# Side-chain preferences of a minibinder against an ASF1-like protein

The target is the putative anti-silencing protein ASF1-like protein from Metakinetoplastina: MSIQPIVQLLEIELIGDNPSSYTQPMHWRMRLEALEALDDTISIAFVWVGSAASPNHDQVLDSFDVGPLAQGVTEFTMECDPPQVELVPTQEVLGVTILVISFQYREQEFLRVGYYTQVAYFDGRMNNCPPPVPQVELMGRFIAMPRPTVTVTPIAWNGGPSEGREALEPR

The starting design is a minibinder of 79 residues: STEVHLILEGIDLDDERAIAEALKRFYIALNSLGLTEEEIADVILEMLEQAEIARREGKSFRVTVYERDGEVVFVFTIE

Folding the sequences together gives this model.
């Protein structure tokens, strides 16, 4: 049985240059629709996947609480810190990885938006023979905004008919 | 002449990390063939579009990269 989430993402936009400098913060605009009023906040976390091979290099860039949401549409913007290159394995810095935007209610992830990212030096010659220590000020970051990966996960909301109140709700 | 540089297949299209690993291999191959970062970004976006079509249809996805007479050729197959 599938359950439609009470909160739905209507729009998401990266404001500003794309590509941008690797060290530049990201500005995000979002529109959420709540099908009914909620009692608690929505938590939104931005996670940079430093290495696809291991979650040990995931970086939470920023985390925000929004709401509690009233029924209807809410629009907001937020600024997300850039990733720290020193927390990424050196051999994983250049090339493609993922920025994940995780939406949680009562510590339950109900929506996950993944954007593939391309990290490269602006000078193509440096990409072919990269310095042994990353030169972050010479690196760019491209986020593949037209092709997000969207995952919707059913969770326990405020008394949904098919799920009921699960015992031991996370806090 | 024709030279095959990369074949990507067997990708779990419901696994973001598996797709990221495939894209990293794709990036490395394209960079070694001399494509600019803008050209690589364009091809990555096309690959992502084809992968999403395959995922939605429950089909498998393959990309082949080869060089023919100095030109890089990409073939996206959905089966």
């Amino acid at each position: 049985m599938s359950i439609q989430p009470i909160v739905q993402l209507l729009e998401i936009e990266l404001i500003g240059d794309n590509p941008s400098s690797y060290t530049q913060p990201m500005h995000w605009r979002m529109r959420l629709e709540a099908l009914e009023a909620l009692d608690d906040t929505i938590s939104i976390a931005f996670v940079w996947v430093g290495s696809a091979a291991s979650p040990n290099h995931d970086q939470v860039l920023d985390s925000f609480d929004v709401g509690p949401l009233a029924q209807g549409v809410t629009e907001f913007t937020m600024e997300c810190d850039p990733p720290q290159v020193e927390l990424v394995p050196t051999q994983e810095v250049l090339g493609v990885t993922i920025l994940v935007i995780s939406f949680q209610y009562r510590e339950q992830e109900f929506l996950r938006v993944g954007y593939y990212t391309q990290v490269a030096y602006f000078d193509g010659r440096m990409n072919n023979c990269p310095p042994p220590v990353p030169q972050v000020e010479l690196m760019g970051r491209f986020i593949a905004m037209p092709r997000p990966t969207v995952t919707v996960t059913p969770i326990a909301w405020n008394g949904g008919p098919s799920e009921g109140r699960e015992a031991l709700e996370p806090r | 002449s024709t030279e095959v540089h990369l074949i990507l297949e067997g990708i779990d299209l419901d696994d973001e990390r598996a797709i990221a690993e495939a894209l990293k291999r794709f990036y490395i191959a394209l960079n070694s063939l001399g494509l600019t970062e803008e050209e690589i970004a364009d091809v990555i976006l096309e690959m992502l579009e084809q992968a999403e079509i395959a995922r939605r249809e429950g089909k498998s996805f393959r990309v082949t990269v080869y060089e023919r007479d100095g030109e890089v050729v990409f073939v996206f197959t959905i089966e």

The site centres on target strands carrying the nonpolar V96 and I98 and the aromatic Y116. The target's charged D58, E92, R112 and R147 surround this patch, and the surface continues past Q118 to F142, A144 and P146. Helix 1 of the binder crosses the central patch, while helix 2 runs from target Q118 towards R147.

All structures and effects on binding here come from computational prediction, not measurement. Each trial edits the binder's best version so far, called the template, and is compared with it.

## Helix 1 and the central patch

Trial 1 changes R to V at position 17, and predicted affinity falls below that of the template. Binder R17 forms a salt bridge with target D58 and rests against V49 and P55. The valine variant has no reliable bound model, so its contacts are unknown, but a short, uncharged side chain presumably cannot replace arginine's reach and charge.

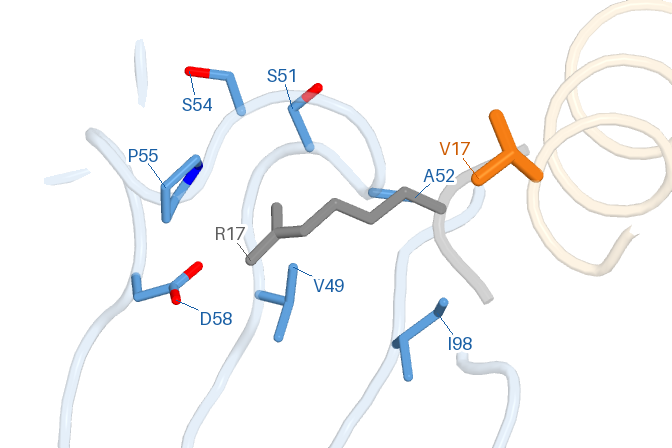
R to V at position 17 near target V49, P55 and D58, with the old side chain gray, the new one orange and target residues blue. Throughout, dashed lines are the polar contacts of just the one model drawn; the text follows the consensus of the predictions, so the two can differ.

In trial 2, A to I at position 20 is predicted to be neutral for binding. Binder A20 touches target I98 and Y116; isoleucine keeps I98 but trades Y116 for A52. Nearby, binder K24 gains a hydrogen bond to the backbone of target V96 and loses one to that of E92. Gains and losses appear to balance, and the template keeps alanine.

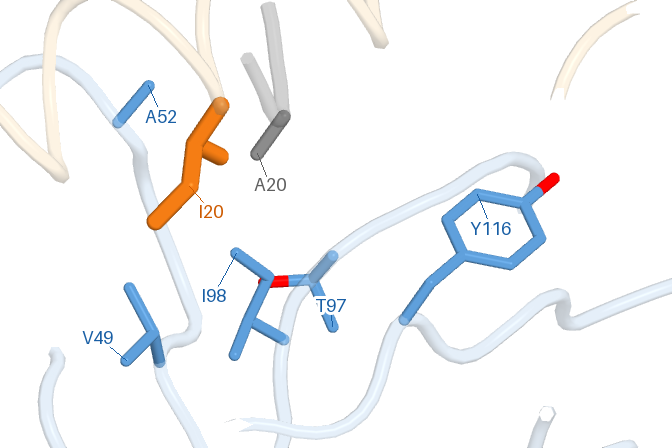
A to I at position 20, beside target A52, I98 and Y116.

Following L to S at position 23 in trial 3, the binder is expected to bind more weakly. Leucine spans target V96 and Y116, whereas serine reaches only V96. Binder A20 also parts from target I98, and binder L48 from target R147. A small polar residue probably leaves this hydrophobic surface poorly covered.

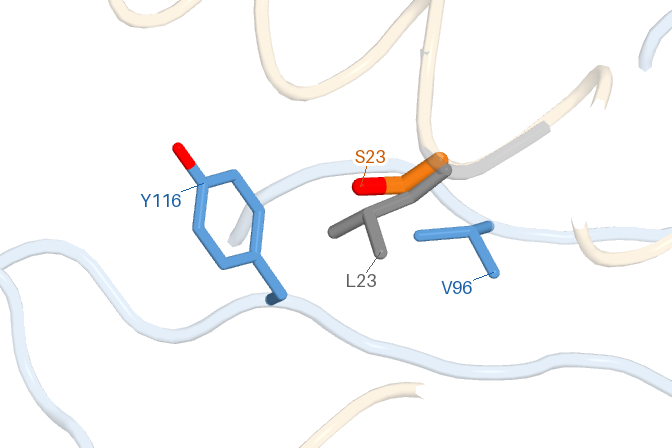
L to S at position 23, with target V96 and Y116.

## The Q118 region and the edges of the site

Trial 4 combines R to K at position 17, E to M at position 37 and A to R at position 41. The prediction is a large reduction in binding, with no dependable placement on the target. Lysine keeps the charge facing target D58 but is shorter, methionine cannot reproduce glutamate's side-chain hydrogen bonds to target Q118 and N127, and arginine adds bulk where alanine meets target F142. Any of these could contribute.

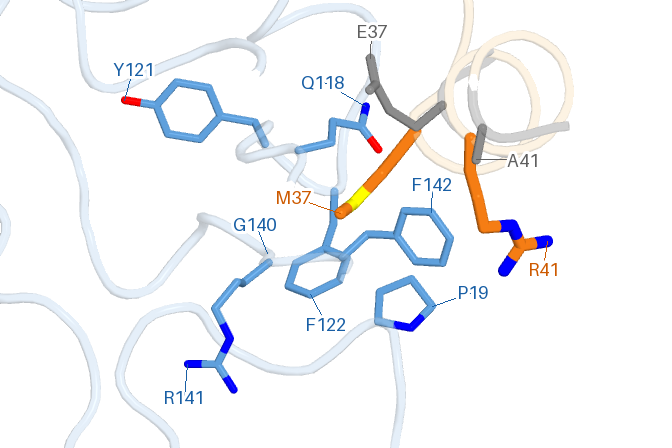
E to M at position 37 and A to R at position 41, near target Q118, Y121 and F142.

Introducing E to Q at position 37 in trial 5 increases predicted affinity, and this variant becomes the template. Glutamine preserves the backbone and side-chain hydrogen bonds to target Q118 and the contact with A120, although the bond to N127 disappears. No new contact accounts for the gain. One possibility is that a neutral amide costs less to withdraw from water than a carboxylate with no salt-bridge partner.

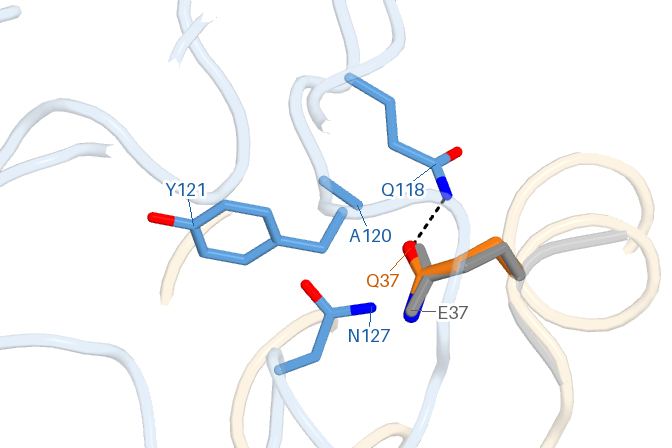
E to Q at position 37, among target Q118, A120 and N127.

Trial 6 evaluates E to K at position 21. The variant is computed to bind about as strongly as the template and is not retained. Both side chains lie against target A52, though binder R17 loses its own contact there. Neither forms a salt bridge, which may explain why reversing the charge matters so little.

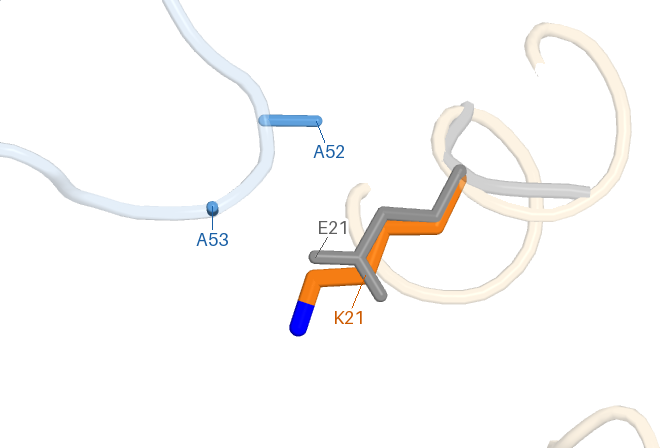
E to K at position 21, next to target A52 and A53.

Trial 7 changes R to S at position 17, I to N at position 19 and E to Q at position 49. Predicted affinity is greatly diminished, and the bound arrangement is uncertain. The edits remove the charges that pair with target D58 and R147 and put a polar group where isoleucine meets target Y116. Their separate costs cannot be distinguished.

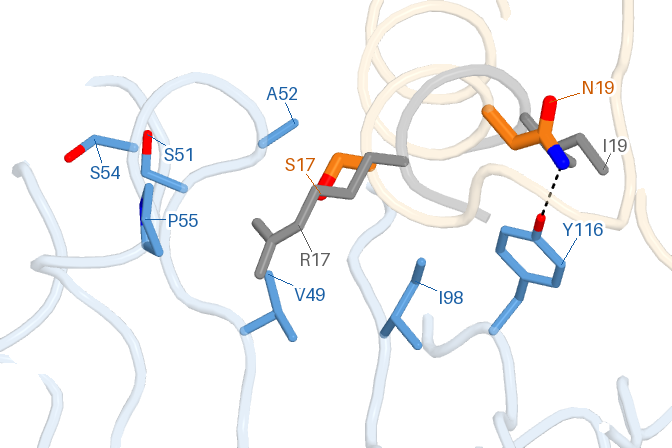
R to S at position 17 and I to N at position 19, near target V49, P55 and Y116.

Applied in trial 8, E to D at position 49 is predicted to leave binding essentially unchanged. Aspartate maintains both the packing and the salt bridge with target R147, while binder L45 loses touch with target P146. A shorter acid seems sufficient here, but the template retains glutamate.

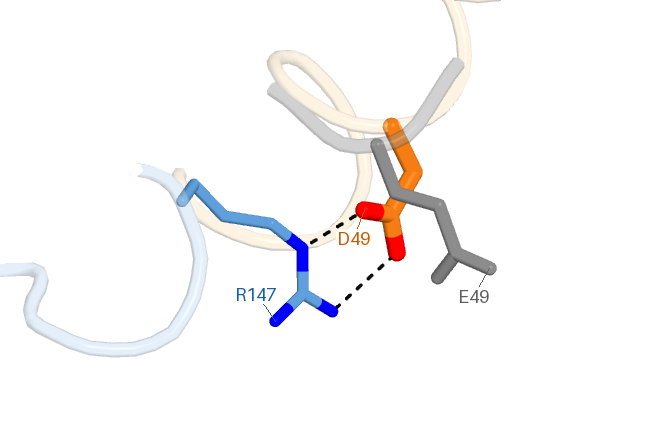
E to D at position 49, with target R147.

After trial 9 changes E to K at position 21, F to L at position 61 and F to V at position 74, the binder is predicted to bind more strongly. All three edits enter the template. Binder residue 21 still touches target A52, and positions 61 and 74, in the binder's second and third strands, make no persistent target contact before or after. Since the lysine alone is neutral in trial 6, the strand edits probably contribute, perhaps through the binder's own packing. The contacts do not explain the gain.

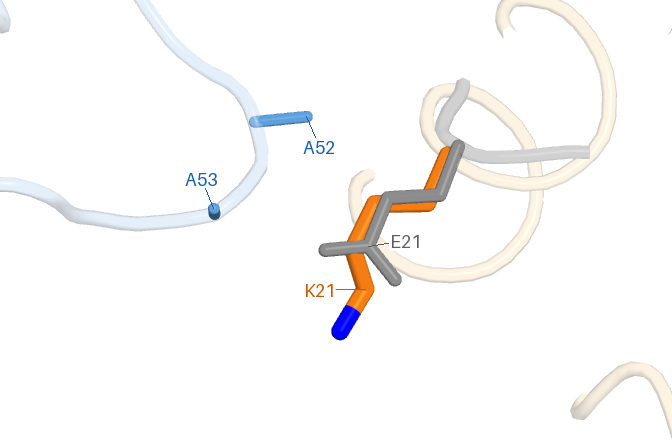
E to K at position 21, shown with target A52 and A53.

## Both helices around Y116 and R147

Trial 10 examines L to V at position 48, and the prediction is reduced binding. Valine, like leucine, contacts target Y116 and R147. In helix 1, however, binder E16 loses its backbone hydrogen bond to target Y116 and replaces binder A20 against target I98. The shorter side chain may alter how both helices settle on the site.

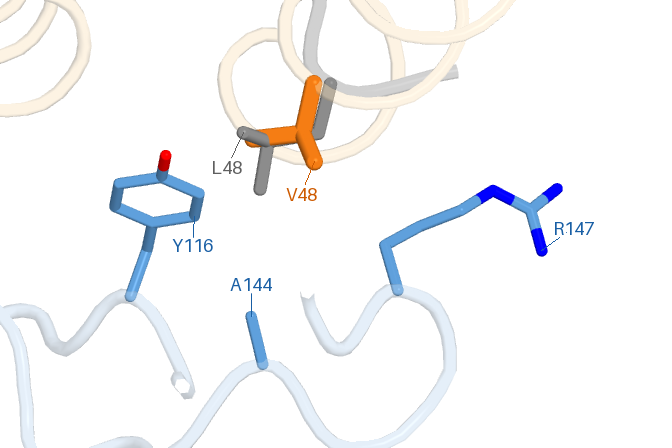
L to V at position 48, beside target Y116, A144 and R147.

Introducing R to N at position 17, A to S at position 20 and L to I at position 45 in trial 11 sharply decreases predicted affinity. No trustworthy complex emerges. Asparagine lacks the charge that pairs with target D58, serine brings a hydroxyl to the surface of target I98 and Y116, and isoleucine changes the shape presented to target A144, P146 and R147. The result agrees with trial 1 without isolating position 17.

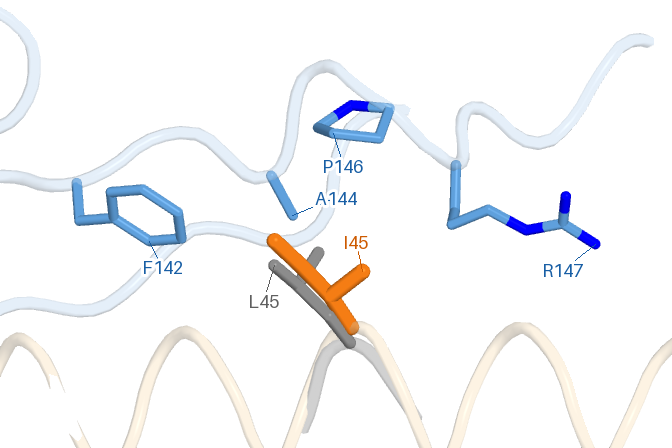
L to I at position 45, among target F142, A144, P146 and R147.

Trial 12 evaluates I to Q at position 19, A to I at position 41 and L to E at position 48. This binder is modelled as binding far more weakly than the template. Binder Q19 hydrogen-bonds to target Y116 in place of nonpolar packing, binder I41 lies against target Q118 and F142 without alanine's backbone hydrogen bond, and binder E48 touches target Y116 and R147 without forming a salt bridge. Binder E16 and A20 also lose their links to Y116, and binder K24 its salt bridge with target E92. Surrounding the tyrosine with polar groups is a plausible cost, although bulk at position 41 may share the blame.

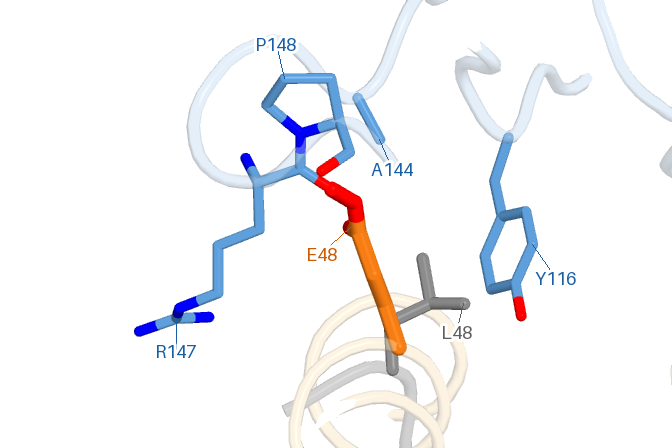
L to E at position 48, near target Y116, A144 and R147.

With A to R at position 20 in trial 13, computed affinity drops far below the template's. Arginine contacts target V49 and I98, gives up Y116, and brings its positive charge close to target R112. The salt bridge from binder R17 to target D58 disappears, as does the contact of binder I19 with Y116. Because isoleucine is tolerated here in trial 2, repulsion and arginine's length are likelier causes than a strict need for alanine.

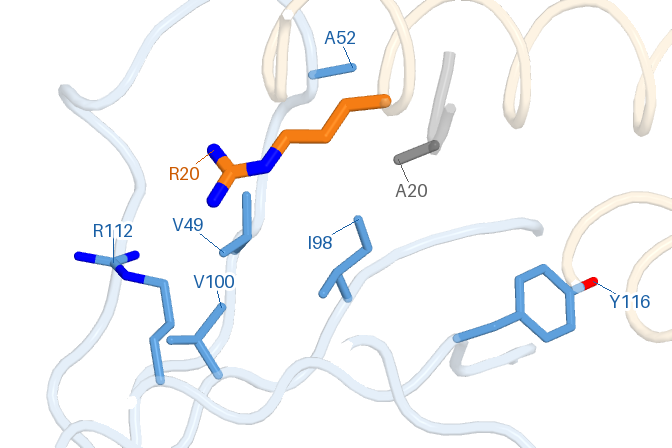
A to R at position 20, among target V49, I98, R112 and Y116.

## Both helices around Q118 and F142

In trial 14, F to L at position 26 is predicted to benefit binding, and the edit joins the template. Neither residue at this helix 1 position keeps steady contact with the target. Elsewhere, binder K24 gains a hydrogen bond to the backbone of target Q91 and binder I44 meets target Q118, while binder Y27 leaves target V96. The effect appears indirect, perhaps a resettling of the helices around the smaller side chain.

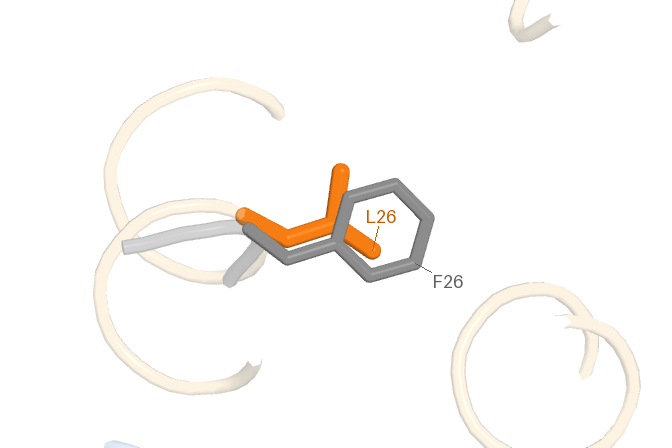
F to L at position 26, with no target residue near enough to be drawn.

Following Y to F at position 27, A to G at position 41 and L to F at position 48 in trial 15, the binder is expected to bind much more weakly, and its placement is unresolved. The edits remove a hydroxyl near target G95 and Q118, delete the methyl group facing target F142, and put a larger ring beside target Y116 and R147. Glycine may also loosen helix 2, but no single cause can be assigned.

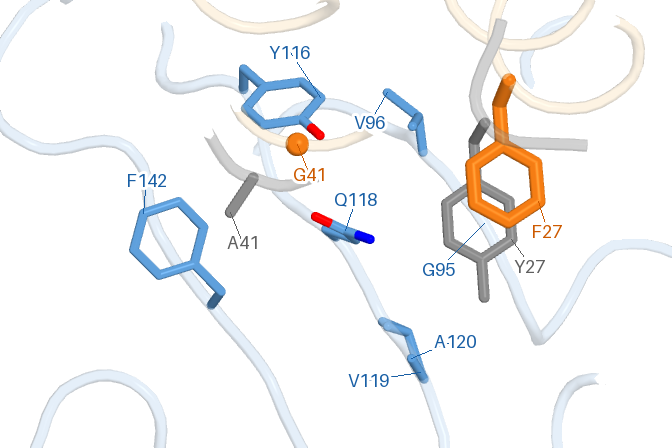
Y to F at position 27 and A to G at position 41, near target G95, Q118 and F142.

Trial 16 combines K to A at position 21, Q to E at position 37 and L to E at position 45. The prediction is a large loss of binding. Binder A21 only grazes target A52, and binder E37 regains its hydrogen bond to target N127 while undoing the favorable edit of trial 5. Binder E45 forms a salt bridge with target R147 but abandons F142, A144 and P146, and the backbone hydrogen bond from binder A41 to target Q118 is lost. The new ion pair apparently cannot offset the combined losses.

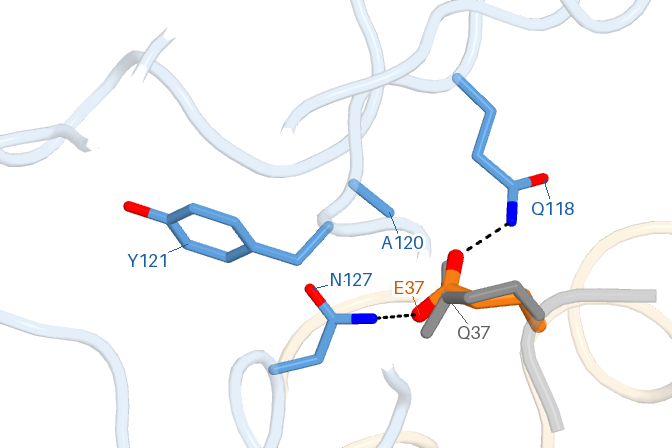
Q to E at position 37, among target Q118, A120 and N127.

## The whole interface

The best design is the template from trial 14, which is predicted to bind far better than the start. It carries E to K at position 21, F to L at position 26, E to Q at position 37, F to L at position 61 and F to V at position 74.

Its sequence is: STEVHLILEGIDLDDERAIAKALKRLYIALNSLGLTQEEIADVILEMLEQAEIARREGKSLRVTVYERDGEVVVVFTIE

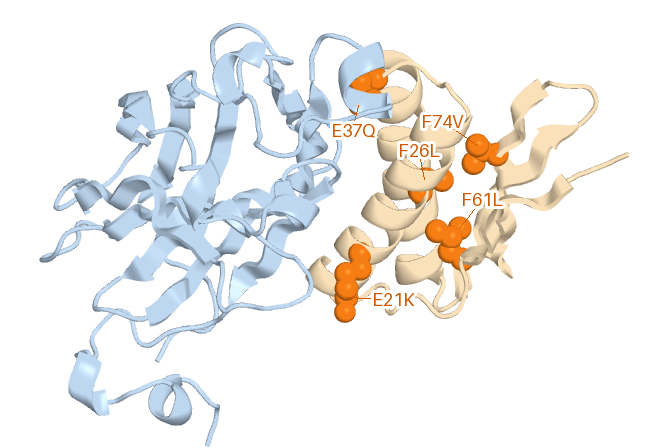
The final complex, with the target pale blue, the binder pale orange and side chains that differ from the start as orange spheres.

The predictions favor a nonpolar centre, with binder I19, A20, L23 and L48 gathered around target Y116, and binder L45 covering target F142, A144 and P146. Leucine is preferred to serine at position 23 and to valine at position 48, while position 20 accepts alanine or isoleucine. Beside target Q118, the predictions favor neutral glutamine at position 37. Alanine at position 41 also fits there, although its replacements appear only in combined edits.

At the rim, the favored design pairs binder R17 with target D58, binder K24 with target E92, binder E16 with target R112, and binder E49, for which aspartate also serves, with target R147. Away from the contact surface, leucine is preferred to phenylalanine at position 26, and smaller aliphatic residues may help at positions 61 and 74. The predictions argue against giving up R17 or placing arginine at position 20 near target R112 and, less certainly, against polar or charged replacements at positions 19, 45 and 48, even when these offer a new hydrogen bond or salt bridge.